# Nanobody variants at the strands and loops of THEM4

The surface of interest on THEM4, a bacterial acyl-coenzyme A thioesterase, consists of several strands and their neighbouring loops, with many charged side chains among a few nonpolar ones. The binder is a nanobody. Every structure and effect described here comes from a prediction model, and binding has not been measured.

Target sequence: MNTDFLMDEWCFACGHKNEHGLQLNITETAEGVEAIIEPPTWTQGYNKIIHGGIIATILDEMAVWAAYKKGYKSVTAQLNMRIKKALQVDDQYTAKAKVVTVKHKLIQAKSEITNKTHEIMAFADVKLIRTD

Starting nanobody: QVQLVESGGGLVQAGGSLRLSCAASGRTFSLYTMGWFRQAPGKERESVAAISLDGSSTHYADSVKGRFTISRDNSKNTVYLQMNSLKPEDTAVYYCAASDSFGAIRLSDFDYWGQGTQVTVSS

Structure prediction before any mutation:
């Protein structure tokens, strides 16, 4: 039995039909992908601070989309994340990701989130496995 | 995880040239943004130059533009700083630095540091 990993509109991170999701608008750039994010109150962990799991979800999804825009269907095998500064509810950030290397089924990607002054707030090294 | 070792510092007369090298070991070098920083006695450490993972993009402090060139050779795990038209104001300890962030430029973006190499420019 073959298992197909397909993107659809119910994805928690990018699905536009998922009213309980982040509904990221991810666009292609010259180097990879980006999304503008304004995390709403319901993504809060500590008081007015975005839950670390939400940050991880964004960093992971951005990396998968960077691979997808290069023509690779993939699943995440490893996410190695660091949060340098807390993200605030209702503030604006930019998420970005790019593919660094592709070796057979293994894709190395990087994702990161910056604030309006381009400070690095969080980043991840992501290992993706091609499913195509 | 990545270890950085600078070399090529020394004493040089104003107007002269010097090439710094920084050898990296440990994690895969091509996964790091690299930078050169410097600190003169009694001053804060400041950015000199930064270079992207594949070398396609560079950034320079205004005080060194046109005189300094950052480059990298990923096959040799080495980043370089070519310093031309040196001035006494360039006297400092020069540090090689690395970042996991592909957008890194400013001092706070870099987490891995070498021991530094002294550059002294005499008039």

Residues are numbered sequentially along each chain, without an antibody numbering scheme. Each variant is built on and compared with the template, the best design up to that point. The starting nanobody, which the model cannot place reliably on the target, is the first template.

## CDR3 positions 100, 102 and 106

R106H replaces a CDR3 arginine that has no assignable contacts, since the pose is uncertain. The change is predicted to be harmless but brings no gain. The pose stays unresolved, and the template is unchanged.

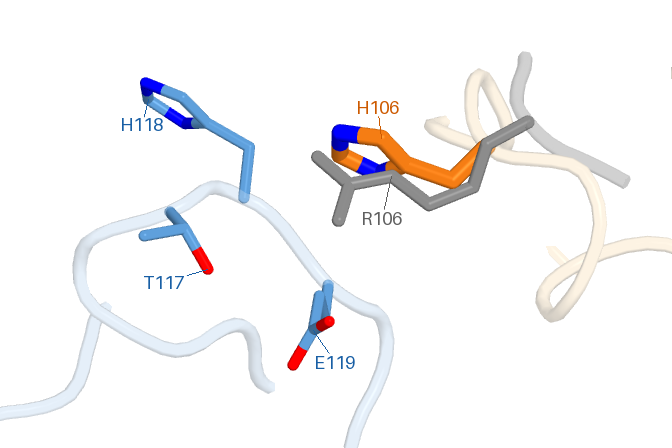
R106H near target T117, H118 and E119, with the old side chain in gray, the new one in orange and target residues in blue. Here and below, any dashes link polar atoms that lie close in one sampled model; only those that persist from model to model count as bonds in the text.

D100E lengthens an acidic CDR3 side chain, likewise without known partners, by one methylene. The predicted effect is positive, and the variant becomes the template. A defined pose now appears: E100 forms a salt bridge with target R82, lies against F123 and makes a backbone hydrogen bond to K110. The extra reach probably lets the carboxylate pair with R82, which seems to outweigh the nearby like charge of target D125.

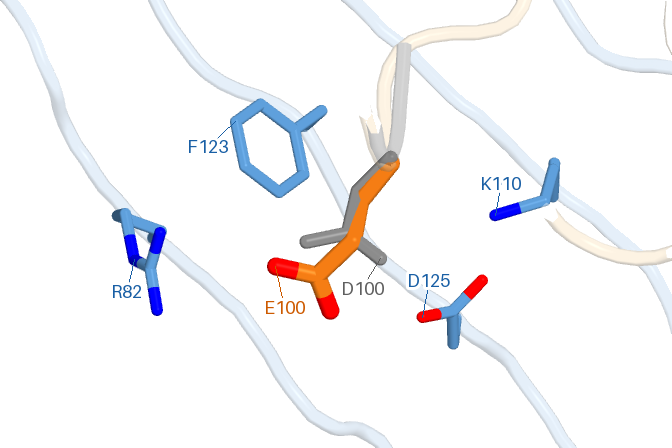
D100E with target R82, K110, F123 and D125.

R106H is tested again, now that R106 hydrogen-bonds to the backbone of target T117. This variant outperforms the template in silico and is carried forward. H106 keeps that bond and also rests against H118 and E119. Binder D109 gains hydrogen bonds involving target K84 and I120, while binder S101 loses one to E112. The compact ring may suit this loop better, an advantage that apparently emerges only once the nanobody has a settled pose.

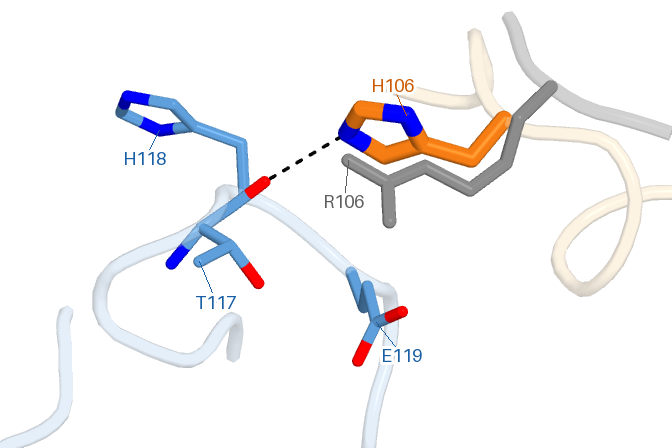
R106H on the E100 template, with target T117, H118 and E119.

E100M/F102E alters both the partner of target R82 and a phenylalanine that lies across target K96, A97, K98, K110, S111 and E112, with a backbone hydrogen bond to E112. Predicted binding is much weaker, so the template stands. The model no longer finds a dependable pose. Losing the salt bridge or putting a charge in place of the ring could each be responsible.

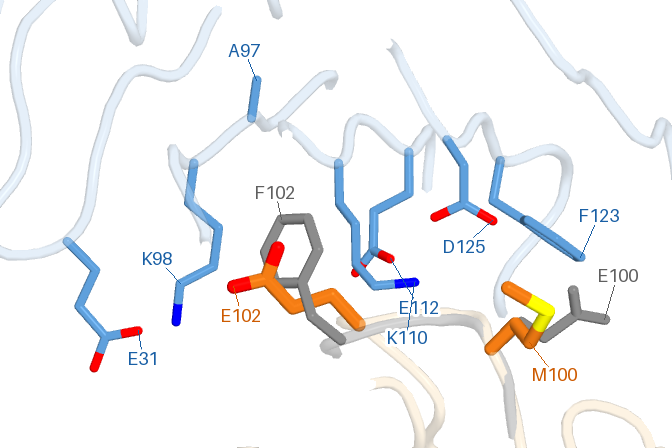
E100M/F102E laid onto the template's pose, with target E31, A97, K98, K110, E112, F123 and D125.

F102K/H106K puts lysines in place of that same phenylalanine and of the histidine at the target's T117–E119 loop. The predicted effect is strongly negative, and neither is kept. The pose again becomes uncertain. A lysine at 102 would sit among target K96, K98 and K110, so repulsion is plausible, but its share cannot be separated from that of H106K.

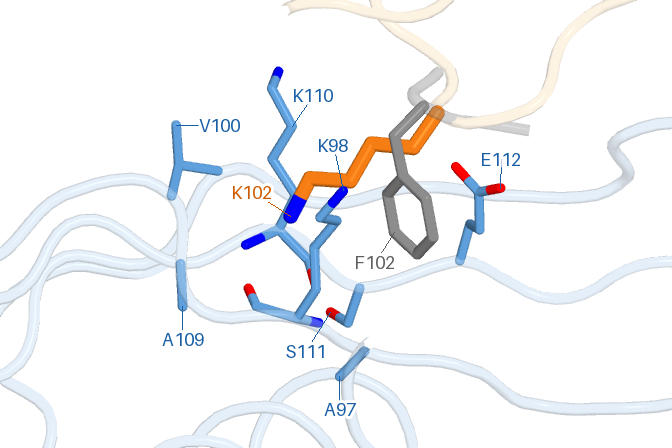
F102K laid onto the template's pose, with target A97, K98, V100, A109, K110, S111 and E112.

## CDR1 and the middle of CDR3

L31M/I105L combines two conservative changes. L31, in CDR1, touches target V100 and K110 and makes a backbone hydrogen bond to K110, whereas I105 has no lasting contact with the target. The pair is predicted to be helpful, and both enter the template. M31 keeps the leucine's contacts and L105 gains none, so the contacts do not explain the improvement or show which change provides it.

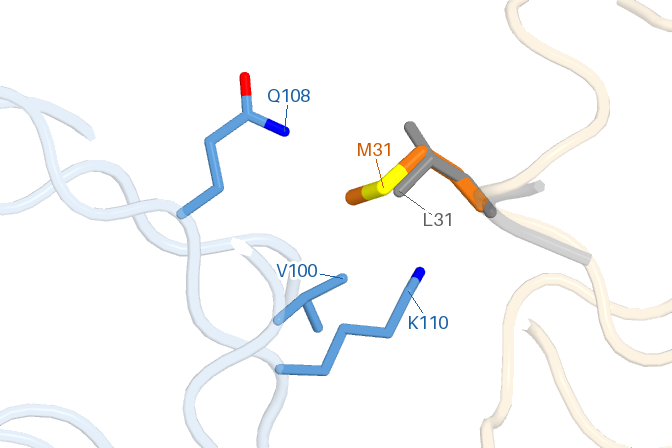
L31M with target V100, Q108 and K110.

G103L/H106R replaces a glycine with a backbone hydrogen bond to target E112, and a histidine that in this template leans on E119. The variant underperforms in silico and is set aside. L103 keeps the bond and adds contact with target K96 and E112, and R106 bonds to the T117 backbone. Binder S101 trades its contact with I120 for a hydrogen bond to E112, and D109 loses its bonds to K84 and I120. This rearrangement may cost more than the leucine adds.

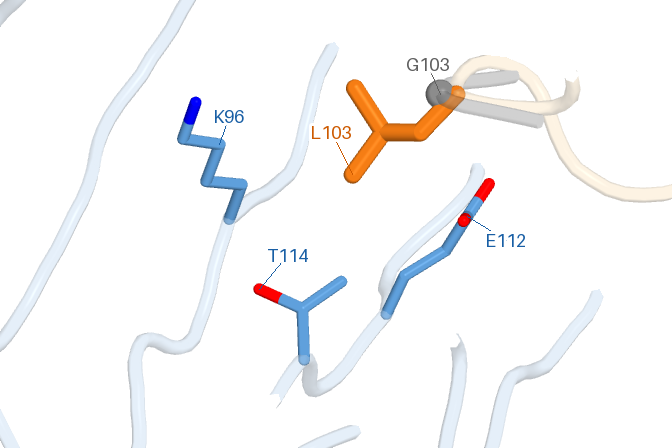
G103L with target K96, E112 and T114.

## CDR3 around target I120 and K84

S101Y introduces a large aromatic residue where a serine sits against target I120. Predicted binding is far weaker, and the serine stays. No reliable pose remains, most likely because the space beside I120 cannot hold a tyrosine.

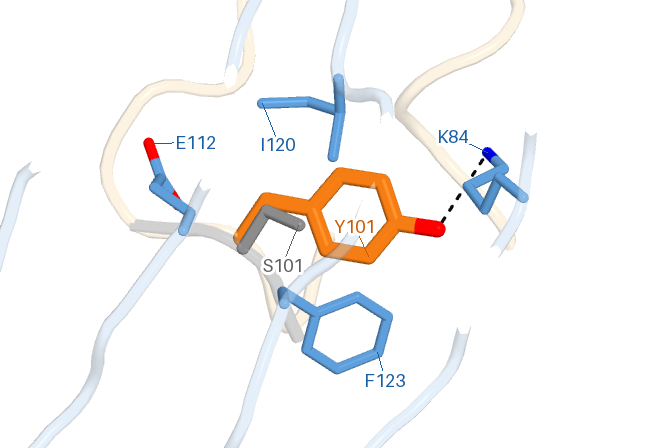
S101Y with target K84, E112, I120 and F123.

F110M changes a binder phenylalanine that only grazes target K84. It is predicted to be harmful and is not adopted. M110 makes the same marginal contact, so the interface offers no explanation. The ring may instead support the shape of CDR3.

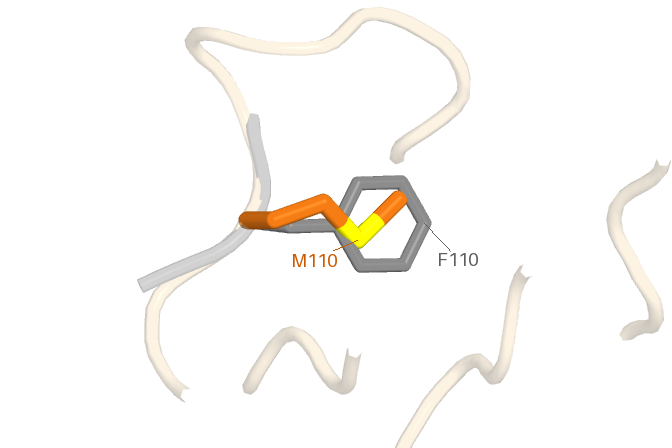
F110M, with no target residue close enough to be drawn.

D109N removes the charge from an aspartate that has a backbone hydrogen bond with target K84 and both touches I120 and bonds to its backbone. The predicted effect is negative, leaving the template as it is. N109 bonds to the backbones of target H118 and I120 and touches E119 and I120, while binder S101 and A104 gain contacts with E112 and H118, respectively. However, N109 lacks the K84 bond, binder S108 also loses its bond to K84, and D111 loses a salt bridge with R82. The negative charge may help hold this stretch toward the target's basic residues.

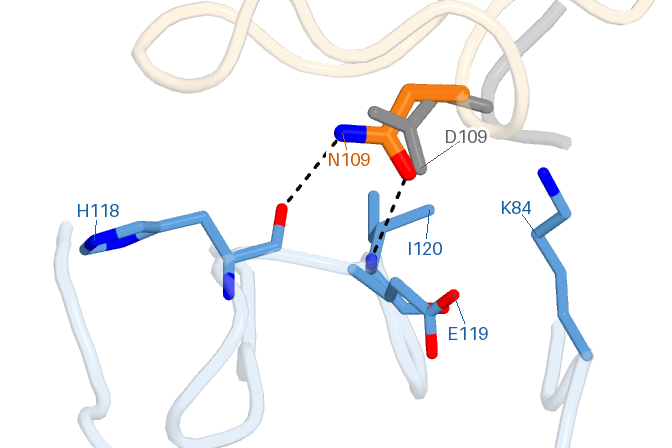
D109N with target K84, H118, E119 and I120.

S101A strips the hydroxyl from the serine beside target I120. Predicted binding is stronger, and this variant becomes the template. A101 contacts both I120 and F123, and binder Y112 gains a hydrogen bond to target R82. Taken with the tyrosine result, this suggests a tight, nonpolar site that a methyl group fills well.

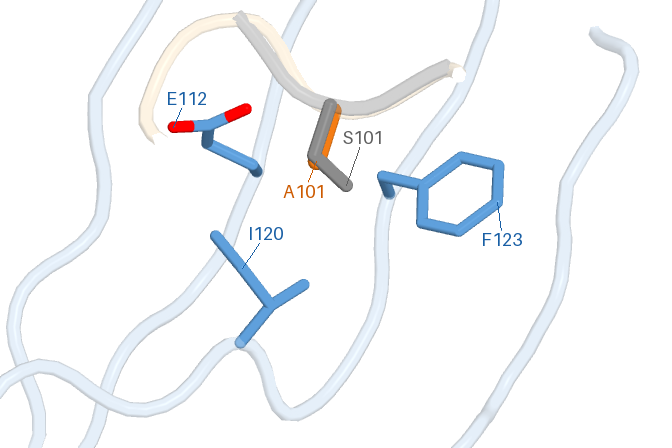
S101A with target E112, I120 and F123.

## CDR3 across the strands and flanking loops

G103L is next made alone, at the glycine whose backbone bonds to target E112. The change is predicted to be harmful, so G103 is retained. As before, the leucine preserves the bond and touches target K96 and E112. The added contact does not account for the loss; the loop may need a backbone conformation that glycine adopts more easily.

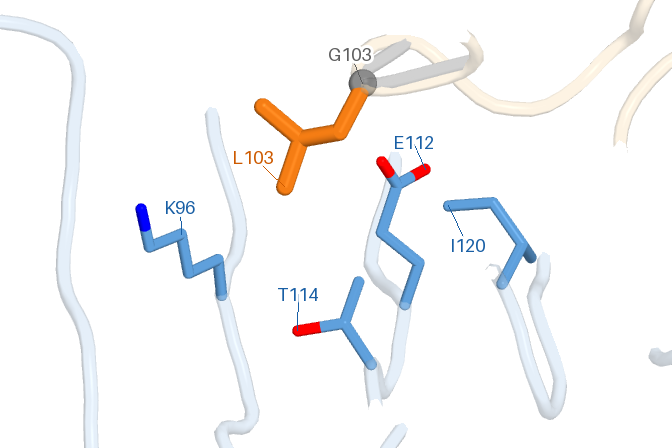
G103L with target K96, E112, T114 and I120.

D109Y replaces the aspartate that lies against target I120 and bonds to its backbone. The variant underperforms by a wide margin in silico and is dropped. The model cannot settle on a pose. Tyrosine removes the charge, as asparagine does, and its bulk probably explains the greater damage.

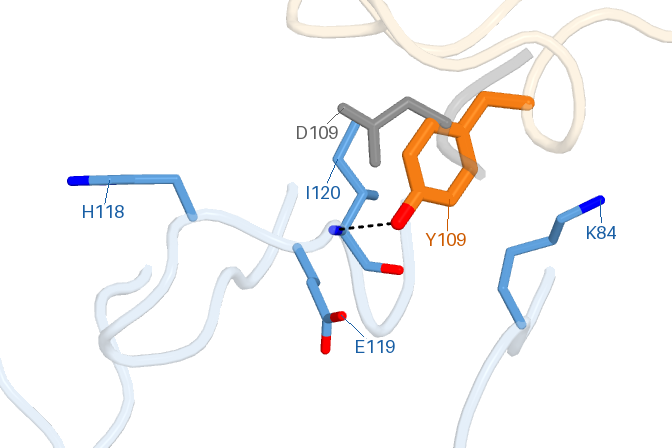
D109Y with target K84, H118, E119 and I120.

F102M substitutes a flexible nonpolar chain for the ring that spans target K96–K98 and K110–E112. Predicted binding is weaker, and F102 remains. M102 keeps the backbone bond and most of the contacts but no longer reaches S111, and binder Y112 loses its bond to R82. A broad, flat ring appears to cover these strands better.

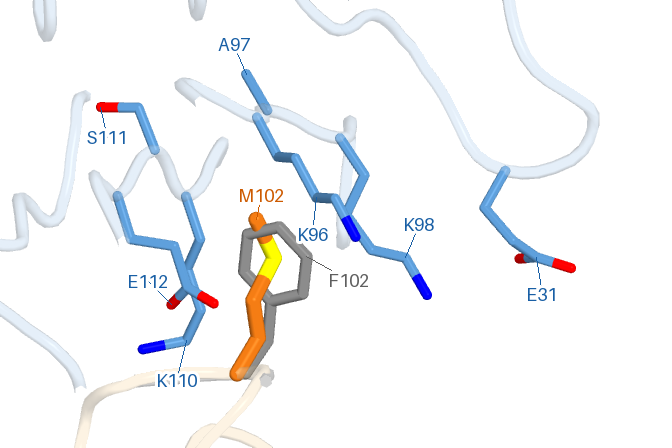
F102M with target E31, K96, A97, K98, K110, S111 and E112.

H106R on its own restores arginine where histidine bonds to the target T117 backbone and touches H118 and E119. The predicted effect is negative, and the template keeps H106. R106 holds on to T117 and E119 but not H118. This agrees with the earlier gain from the reverse change and suggests that the ring's fit matters more than a positive charge near E119.

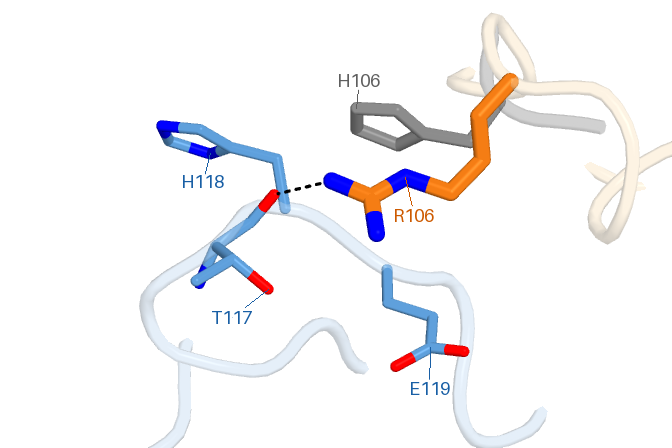
H106R with target T117, H118 and E119.

S108G/D109E changes a serine that hydrogen-bonds to target K85 and, through backbone, to K84, together with the aspartate at target I120. The pair is predicted to be very harmful and is not carried forward. E109 preserves the I120 contacts, but G108 only brushes K84, and binder H106 loses its bond to T117. The lost lysine bonds are a likely cause, although the longer acid may also displace the loop.

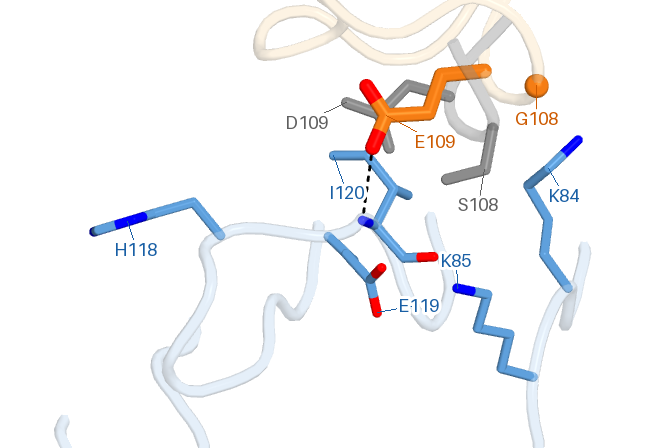
S108G/D109E with target K84, K85, H118, E119 and I120.

F102D places a short acid at the phenylalanine's site across target K96–K98 and K110–E112. Predicted binding is much weaker, and the template is unchanged. D102 forms a salt bridge with K98 and keeps the backbone bond to E112, but it gives up most of the packing and approaches the like charge of target E31. Binder Y112 again loses its bond to R82. Although lysines line this site, their aliphatic stems seem to offer more than their charges do.

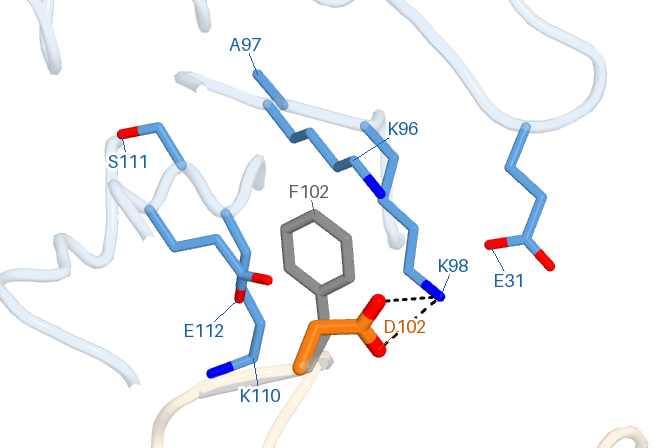
F102D with target E31, K96, A97, K98, K110, S111 and E112.

## The complete interface

The best design carries L31M/D100E/S101A/I105L/R106H. It far outperforms the starting nanobody in silico, and its interface is predicted with confidence.

Final nanobody: QVQLVESGGGLVQAGGSLRLSCAASGRTFSMYTMGWFRQAPGKERESVAAISLDGSSTHYADSVKGRFTISRDNSKNTVYLQMNSLKPEDTAVYYCAASEAFGALHLSDFDYWGQGTQVTVSS

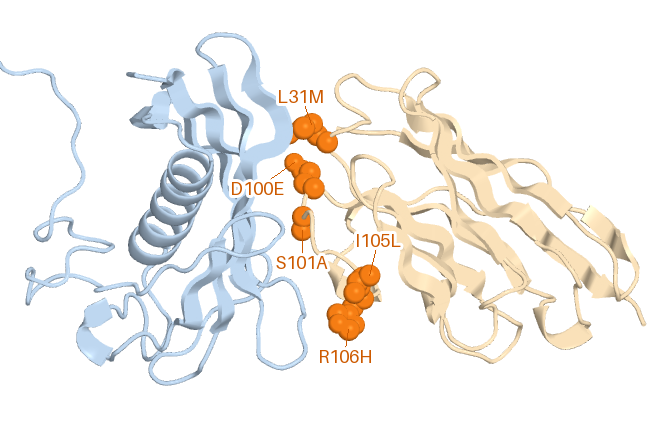
The final complex, with the target in pale blue, the binder in pale orange and side chains that differ from the start as orange spheres.

The predictions favor an interface carried mainly by CDR3. On the target's strands, they favor glutamate at binder position 100 to reach R82, a small nonpolar residue at 101 against I120 and F123, phenylalanine at 102 across the lysine-rich patch, and glycine at 103 beside E112. At the target's loops, they favor histidine at 106 against T117–E119 and aspartate at 109 against I120, with S108 bonding to K84 and K85.

Binder D111 adds salt bridges with target R82 and K84, Y112 bonds to R82, and M31 and the CDR2 residue L53 cover V100 and K110, though none of these is tested individually. The predictions disfavor bulk at binder positions 101, 103 and 109, loss of the charge at 109, arginine at 106, and replacement of the ring at 102 or 110. On this surface, an extra contact or salt bridge is not expected to help if it comes at the cost of CDR3's overall fit.